Student: The target is a DUF6843 domain-containing protein from Chromatiaceae, possibly just one domain of it.

Target sequence: MTTTFTLPNFKSILLCSFASALLSYSLTACSDPVQQREAEHYILPANYVGAFYVIFDQASGEPLQYQHDARQYQIPANGVLLTQAKISEGAIAADKLRFFRQNAPEQLTEITSRWLTSIDTEQAYQDNTTYIFGGGPGVYSSSELKCDIHFRGFHIGTKSQILDEVNHFDIESFIRQNKLNCD

Starting minibinder, 73 residues: MSRLVDAELDEDNRLYLEIENYDEDTGDETSFKAYIEDFDIDSSKDLKLIVKQYTDDEEVYDEAKEVLKEAVK

Here is the predicted structure of the unmutated complex.
């Protein structure tokens, strides 16, 4: 009797490899399809600092405009764009999400820095870089509305400007003061 | 009057906030559900800024900070 230490373990290894291939196939299949939203360009006024918002599904708002295959969101001086557009959902590649200040009618300055890390207050006073922070989707609900109000909220400024409370405003106060509706 | 309904931080550093507001004069109940991408839990100043988008109530910020510190542990 030859105790078969022949590589019949090779056949067992092949069976495990087949099972590993199935597991690898399952792990690949478990990757959720990434829902991609279209490119977005945000155009801010020159020198704008602080919170800014886009509020969607507003019949009296601006119509959706496109340029360079991207949604164009022109932020007004009060920091809140009302748009007829529906919110676009999904992931967006970093090079598709772009922010600008409009210094003159044909002069845009791109803002490329994101506030992705904290800094202490003393370092913030020495940092003159302009940042963009925020941009996730939000929903406002009220028992008096027939539907929800969808928005995206952001901040622009140096870290010290963003931390300065003079540059803050909450979207609920805006919605209530302007009597916004979703119809 | 504001209160924190939920605060969660997922493995992709997405913050979820749910804040409820009640208007005592009208009885109107409103709420906000918001997601914040690329959130840094170690930045308490950033959390305060985010919460101020939805309420001036400092207790909501304090509650959110405590809930998120517990969830991270």
């Amino acid at each position: 009797m030859t105790t078969t230490f022949t590589l019949p373990n090779f056949k067992s290894i092949l069976l495990c490899s087949f099972a590993s291939a199935l597991l690898s196939y399952s792990l690949t299949a478990c990757s959720d399809p990434v829902q991609q939203r279209e490119a977005e360009h945000y155009i801010l006024p020159a020198n704008y600092v602080g919170a800014f918002y886009v509020i969607f599904d507003q019949a009296s708002g601006e119509p959706l405009q496109y340029q360079h295959d991207a949604r164009q969101y022109q932020i007004p001086a009060n920091g809140v764009l009302l748009t007829q557009a529906k919110i676009s959902e999904g992931a967006i590649a970093a090079d598709k999400l772009r922010f600008f200040r409009q210094n003159a009618p044909e002069q845009l300055t791109e803002i490329t820095s994101r506030w992705l890390t904290s800094i202490d207050t003393e370092q913030a006073y020495q940092d003159n870089t302009t940042y963009i922070f925020g941009g996730g989707p939000g929903v406002y609900s009220s028992s008096e509305l027939k539907c929800d109000i969808h928005f995206r909220g952001f901040h622009i400024g140096t870290k010290s400007q963003i931390l300065d409370e003079v540059n803050h405003f909450d979207i609920e106060s805006f919605i209530r003061q302007n009597k916004l509706n979703c119809d | 009057m504001s209160r924190l309904v939920d605060a969660e931080l997922d493995e992709d550093n997405r913050l979820y906030l749910e804040i409820e507001n009640y208007d005592e004069d009208t009885g109107d109940e409103t709420s906000f559900k918001a997601y914040i991408e690329d959130f840094d839990i170690d930045s308490s100043k950033d959390l305060k800024l985010i919460v101020k988008q939805y309420t001036d109530d400092e207790e909501v910020y304090d509650e959110a900070k405590e809930v998120l510190k517990e969830a991270v542990k």

Where does the binder sit?

Tutor: Its third strand pairs with the target's backbone from Pro137 to Ser143, and its first helix lies against target Trp115, Phe133, His155 and their neighbours. All structures and outcomes here are computed rather than measured, so real binding may differ.

Student: What does the first trial, Lys33Arg/Gln53Glu, do?

Tutor: Computed binding goes up sharply, and this becomes the working design. On the binder's strand, Arg33 keeps the backbone hydrogen bond to target Val139, packs against it and adds a salt bridge to target Asp148. On the helix, Glu53 gains hydrogen bonds to the target's Tyr53 and His155. This trial cannot divide the credit.

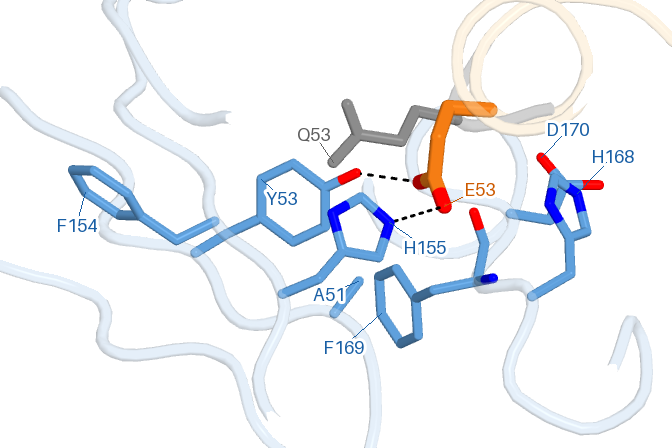
Gln53Glu, with the old side chain gray, the new one orange and target residues, including Tyr53 and His155, blue. In every panel, a dashed line is a polar contact in that particular model; the text counts only contacts that most of the models share.

Student: What about Glu53Gln alone?

Tutor: It is far inferior by the score, so Glu53 stays. Glutamine rests against target Gly153 and loses both hydrogen bonds. This isolates position 53, and suggests that a charged carboxylate accepts those bonds better than a neutral amide.

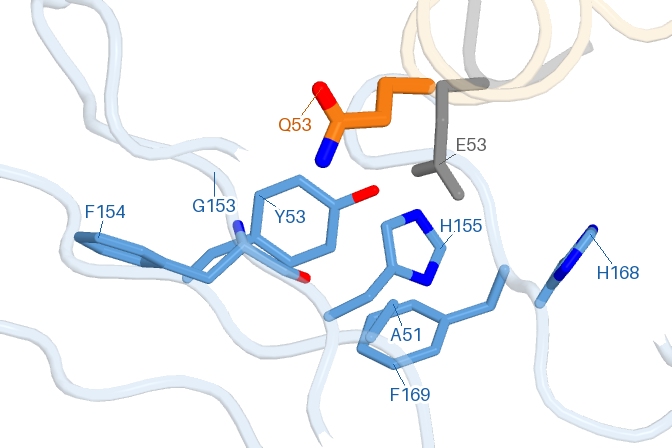
Glu53Gln beside target Tyr53, Gly153 and His155.

Student: And Glu29Asp/Ile36Val?

Tutor: The pair is computed to be favorable, and both edits carry forward. These strand residues each get shorter, with Asp29 still pairing with target Ser143 and Val36 still touching target Gly134. Binder Asp46 picks up contact with target Trp115, but the contacts offer no clear explanation.

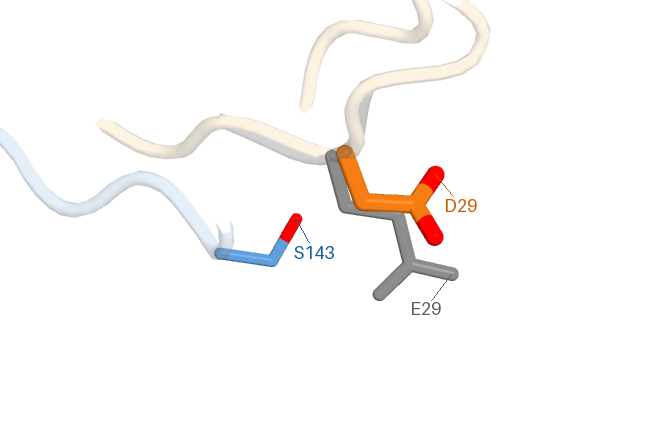
Glu29Asp beside target Ser143.

Student: How does Met1Asn/Glu53Pro fare?

Tutor: It is predicted to destabilize the complex greatly and is dropped. Binder position 1 has no lasting target contact either way. Pro53 touches target Phe133 and His155 without glutamate's hydrogen bonds, and the binder shifts. Proline may also distort the helix, though the edits are not separated.

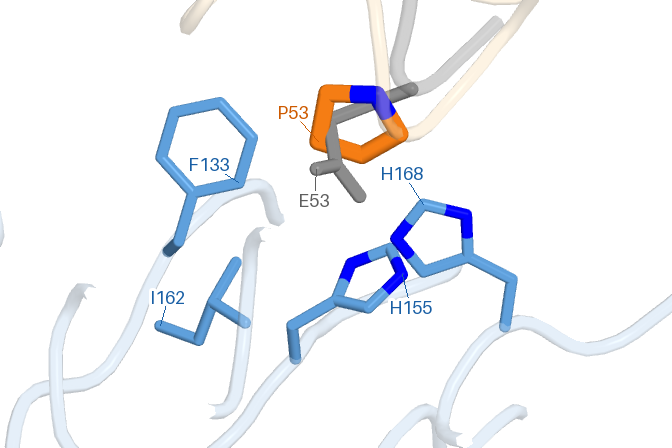
Glu53Pro near target Phe133 and His155, with the old binder laid onto the new pose.

Student: What happens with Val36Leu/Leu49His?

Tutor: Computed binding goes down steeply, and neither edit is kept. In the working design, Val36 touches target Gly134, while the helix's Leu49 nestles against target Phe133, His155 and Ile162. The variant cannot be placed reliably. A polar histidine may suit that largely hydrophobic patch poorly, or the larger Leu36 may crowd the strand.

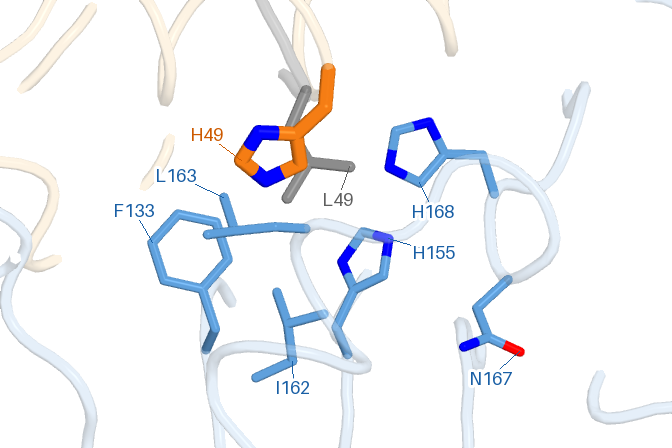
Leu49His among target Phe133, His155 and Ile162.

Student: And Asp46Glu?

Tutor: It is superior by the score and joins the working design. On the helix, Asp46 touches target Trp115 and Phe133, whereas Glu46 also reaches target Thr117 and Leu163. The charge is the same, so the extra methylene probably helps through reach and packing.

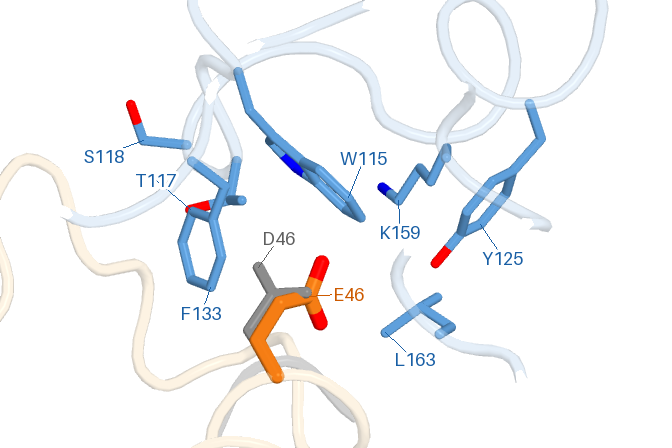
Asp46Glu among target Trp115, Thr117, Phe133 and Leu163.

Student: What does Arg33Lys/Glu53Gln do now?

Tutor: It is computed to be strongly unfavorable, so Arg33 and Glu53 remain. Lysine keeps the backbone pairing but lacks the salt bridge to target Asp148, and glutamine gives up the hydrogen bonds to target Tyr53 and His155. Since Glu53Gln is costly alone, arginine's own share remains uncertain.

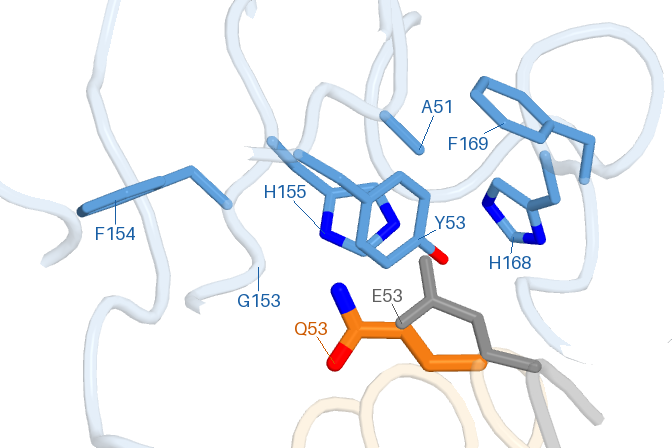
Glu53Gln near target Tyr53, His155 and His168.

Student: What about Ser31Ile?

Tutor: The variant is far inferior by the score, and serine stays. Either residue pairs its backbone with target Ser141, but binder Asp29 loses one hydrogen bond to target Ser143, and binder Arg33 stops packing against target Val139. The bulkier side chain may disturb its strand neighbours, although these small changes hardly explain so large a drop.

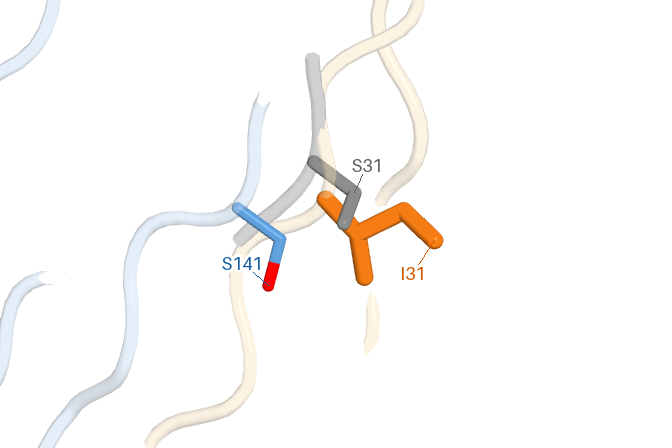
Ser31Ile beside target Ser141.

Student: How does Asp40Asn/Ile50Leu compare?

Tutor: Computed binding is essentially unchanged, so the working design stands. In a binder loop, Asp40 hydrogen-bonds to target Thr117 and Ser118, which asparagine only grazes. On the helix, leucine meets target Phe133 as isoleucine does. The loop bonds may matter little, or gains elsewhere may offset their loss.

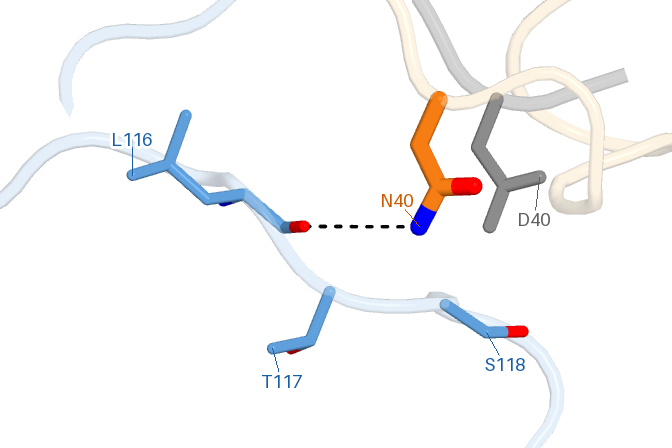
Asp40Asn beside target Thr117 and Ser118.

Student: And Asp28Phe?

Tutor: It is predicted to destabilize the complex severely and is discarded. On the pairing strand, Asp28 hydrogen-bonds to target Ser142 and Ser143 and forms a salt bridge with target Arg176, despite lying near the target's acidic Glu144. A phenyl ring can supply none of those bonds, and the variant has no dependable placement.

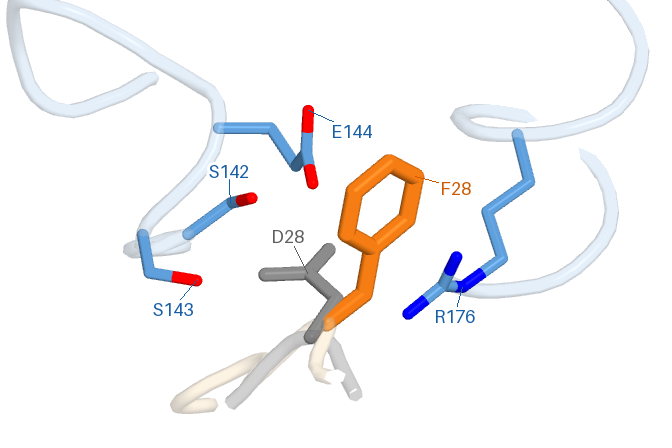
Asp28Phe near target Ser142, Ser143, Glu144 and Arg176, with the variant laid onto the earlier design's pose.

Student: What about Asp28Ile?

Tutor: Computed binding again goes down a long way, so Asp28 stays. The binder's position is uncertain here too. With two differently shaped hydrophobic residues faring alike, losing aspartate's polar network is the likely cause.

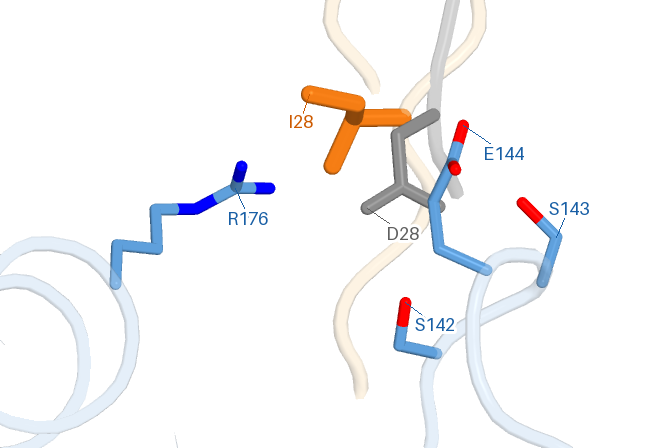
Asp28Ile near target Ser142, Ser143, Glu144 and Arg176, with the variant laid onto the earlier design's pose.

Student: What does Asp56Arg do?

Tutor: It is about level by the score and is not adopted. Binder Asp56 sits in a loop near the like-charged target Asp170. Arginine makes that a salt bridge and adds a hydrogen bond to target Ser173. The contacts look better without a matching gain, perhaps because water screens these charges.

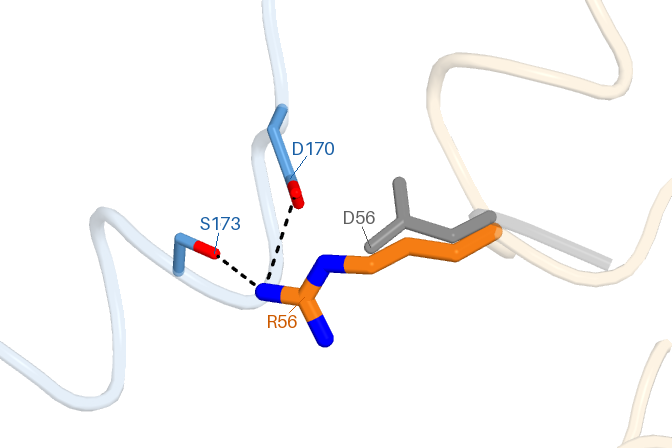
Asp56Arg beside target Asp170 and Ser173.

Student: And Tyr35Phe?

Tutor: It is computed to be highly unfavorable, and tyrosine is retained. The ring still lies against target Pro137, but the strand's backbone hydrogen bond to that proline disappears and the binder moves, rearranging the contacts of its Asp28. The deleted hydroxyl has no evident target partner, so why it matters is unclear.

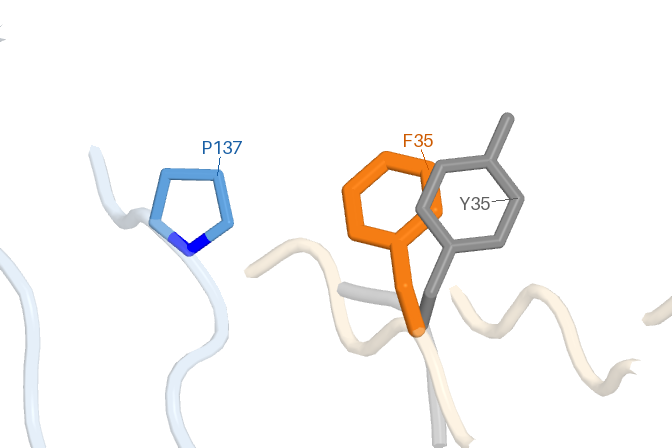
Tyr35Phe beside target Pro137, with the old binder laid onto the new pose.

Student: How does Thr30Asp fare?

Tutor: It is computed to be roughly neutral, and Thr30 stays. On the strand, threonine touches target Tyr140 and Ser142 and hydrogen-bonds to target Glu172. Aspartate bonds to Tyr140 instead and brings a negative charge near Glu172, while several neighbouring polar contacts vanish. The gains and losses may cancel.

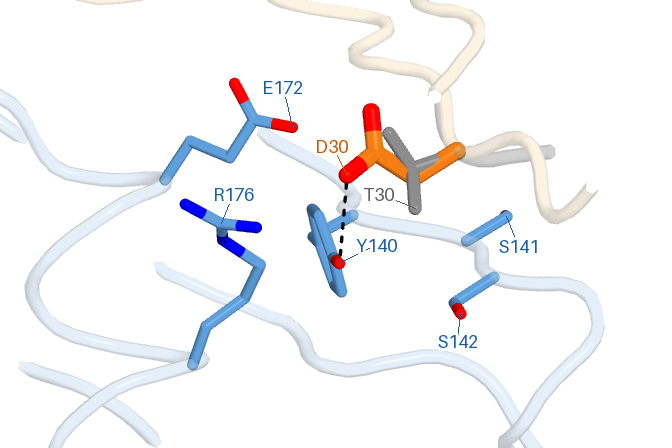
Thr30Asp among target Tyr140, Ser142 and Glu172.

Student: What about Glu46Asp/Glu53Gln?

Tutor: The pair is far inferior by the score and is not kept. Binder Asp46 retains only target Trp115 of its four partners, and binder Gln53 lacks the hydrogen bonds to target Tyr53 and His155. Both losses agree with the single edits at these positions.

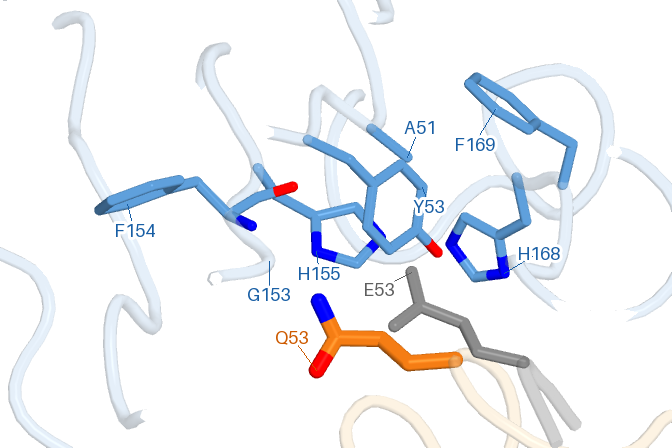
Glu53Gln near target Tyr53, His155 and Phe169.

Student: Which design is best overall?

Tutor: The working design from the sixth trial, carrying Glu29Asp/Lys33Arg/Ile36Val/Asp46Glu/Gln53Glu. It is far superior to the start by the score, and its interface is confidently predicted.

Final sequence: MSRLVDAELDEDNRLYLEIENYDEDTGDDTSFRAYVEDFDIDSSKELKLIVKEYTDDEEVYDEAKEVLKEAVK

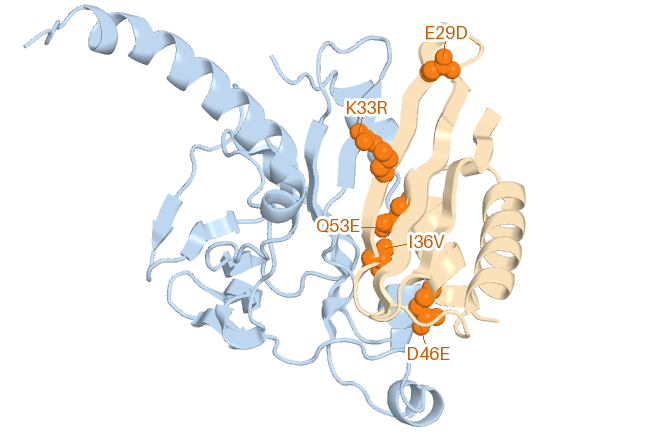
The final complex, with the target pale blue, the binder pale orange and side chains that differ from the start as orange spheres.

Student: So what does this target want from a binder?

Tutor: The predictions favor a strand paired along target Pro137 to Ser143, with a helix covering the Phe133 patch. On the binder, the clearest preferences are Glu53 for accepting hydrogen bonds, Asp28 for its polar network, the longer Glu46 for packing, Ser31 over isoleucine and Tyr35 over phenylalanine. Arg33, Asp29, Val36 and the hydrophobic Leu49 have support only from paired edits, while the aromatic Phe32 and Tyr54 lie against target Phe151 and Ile171 but are untested.

The predictions argue against glutamine, and probably proline, at binder position 53, and against bulky hydrophobic residues at 28 or 31. Positions 30, 40, 50 and 56 appear tolerant of the changes tried, and an added salt bridge alone need not raise predicted binding.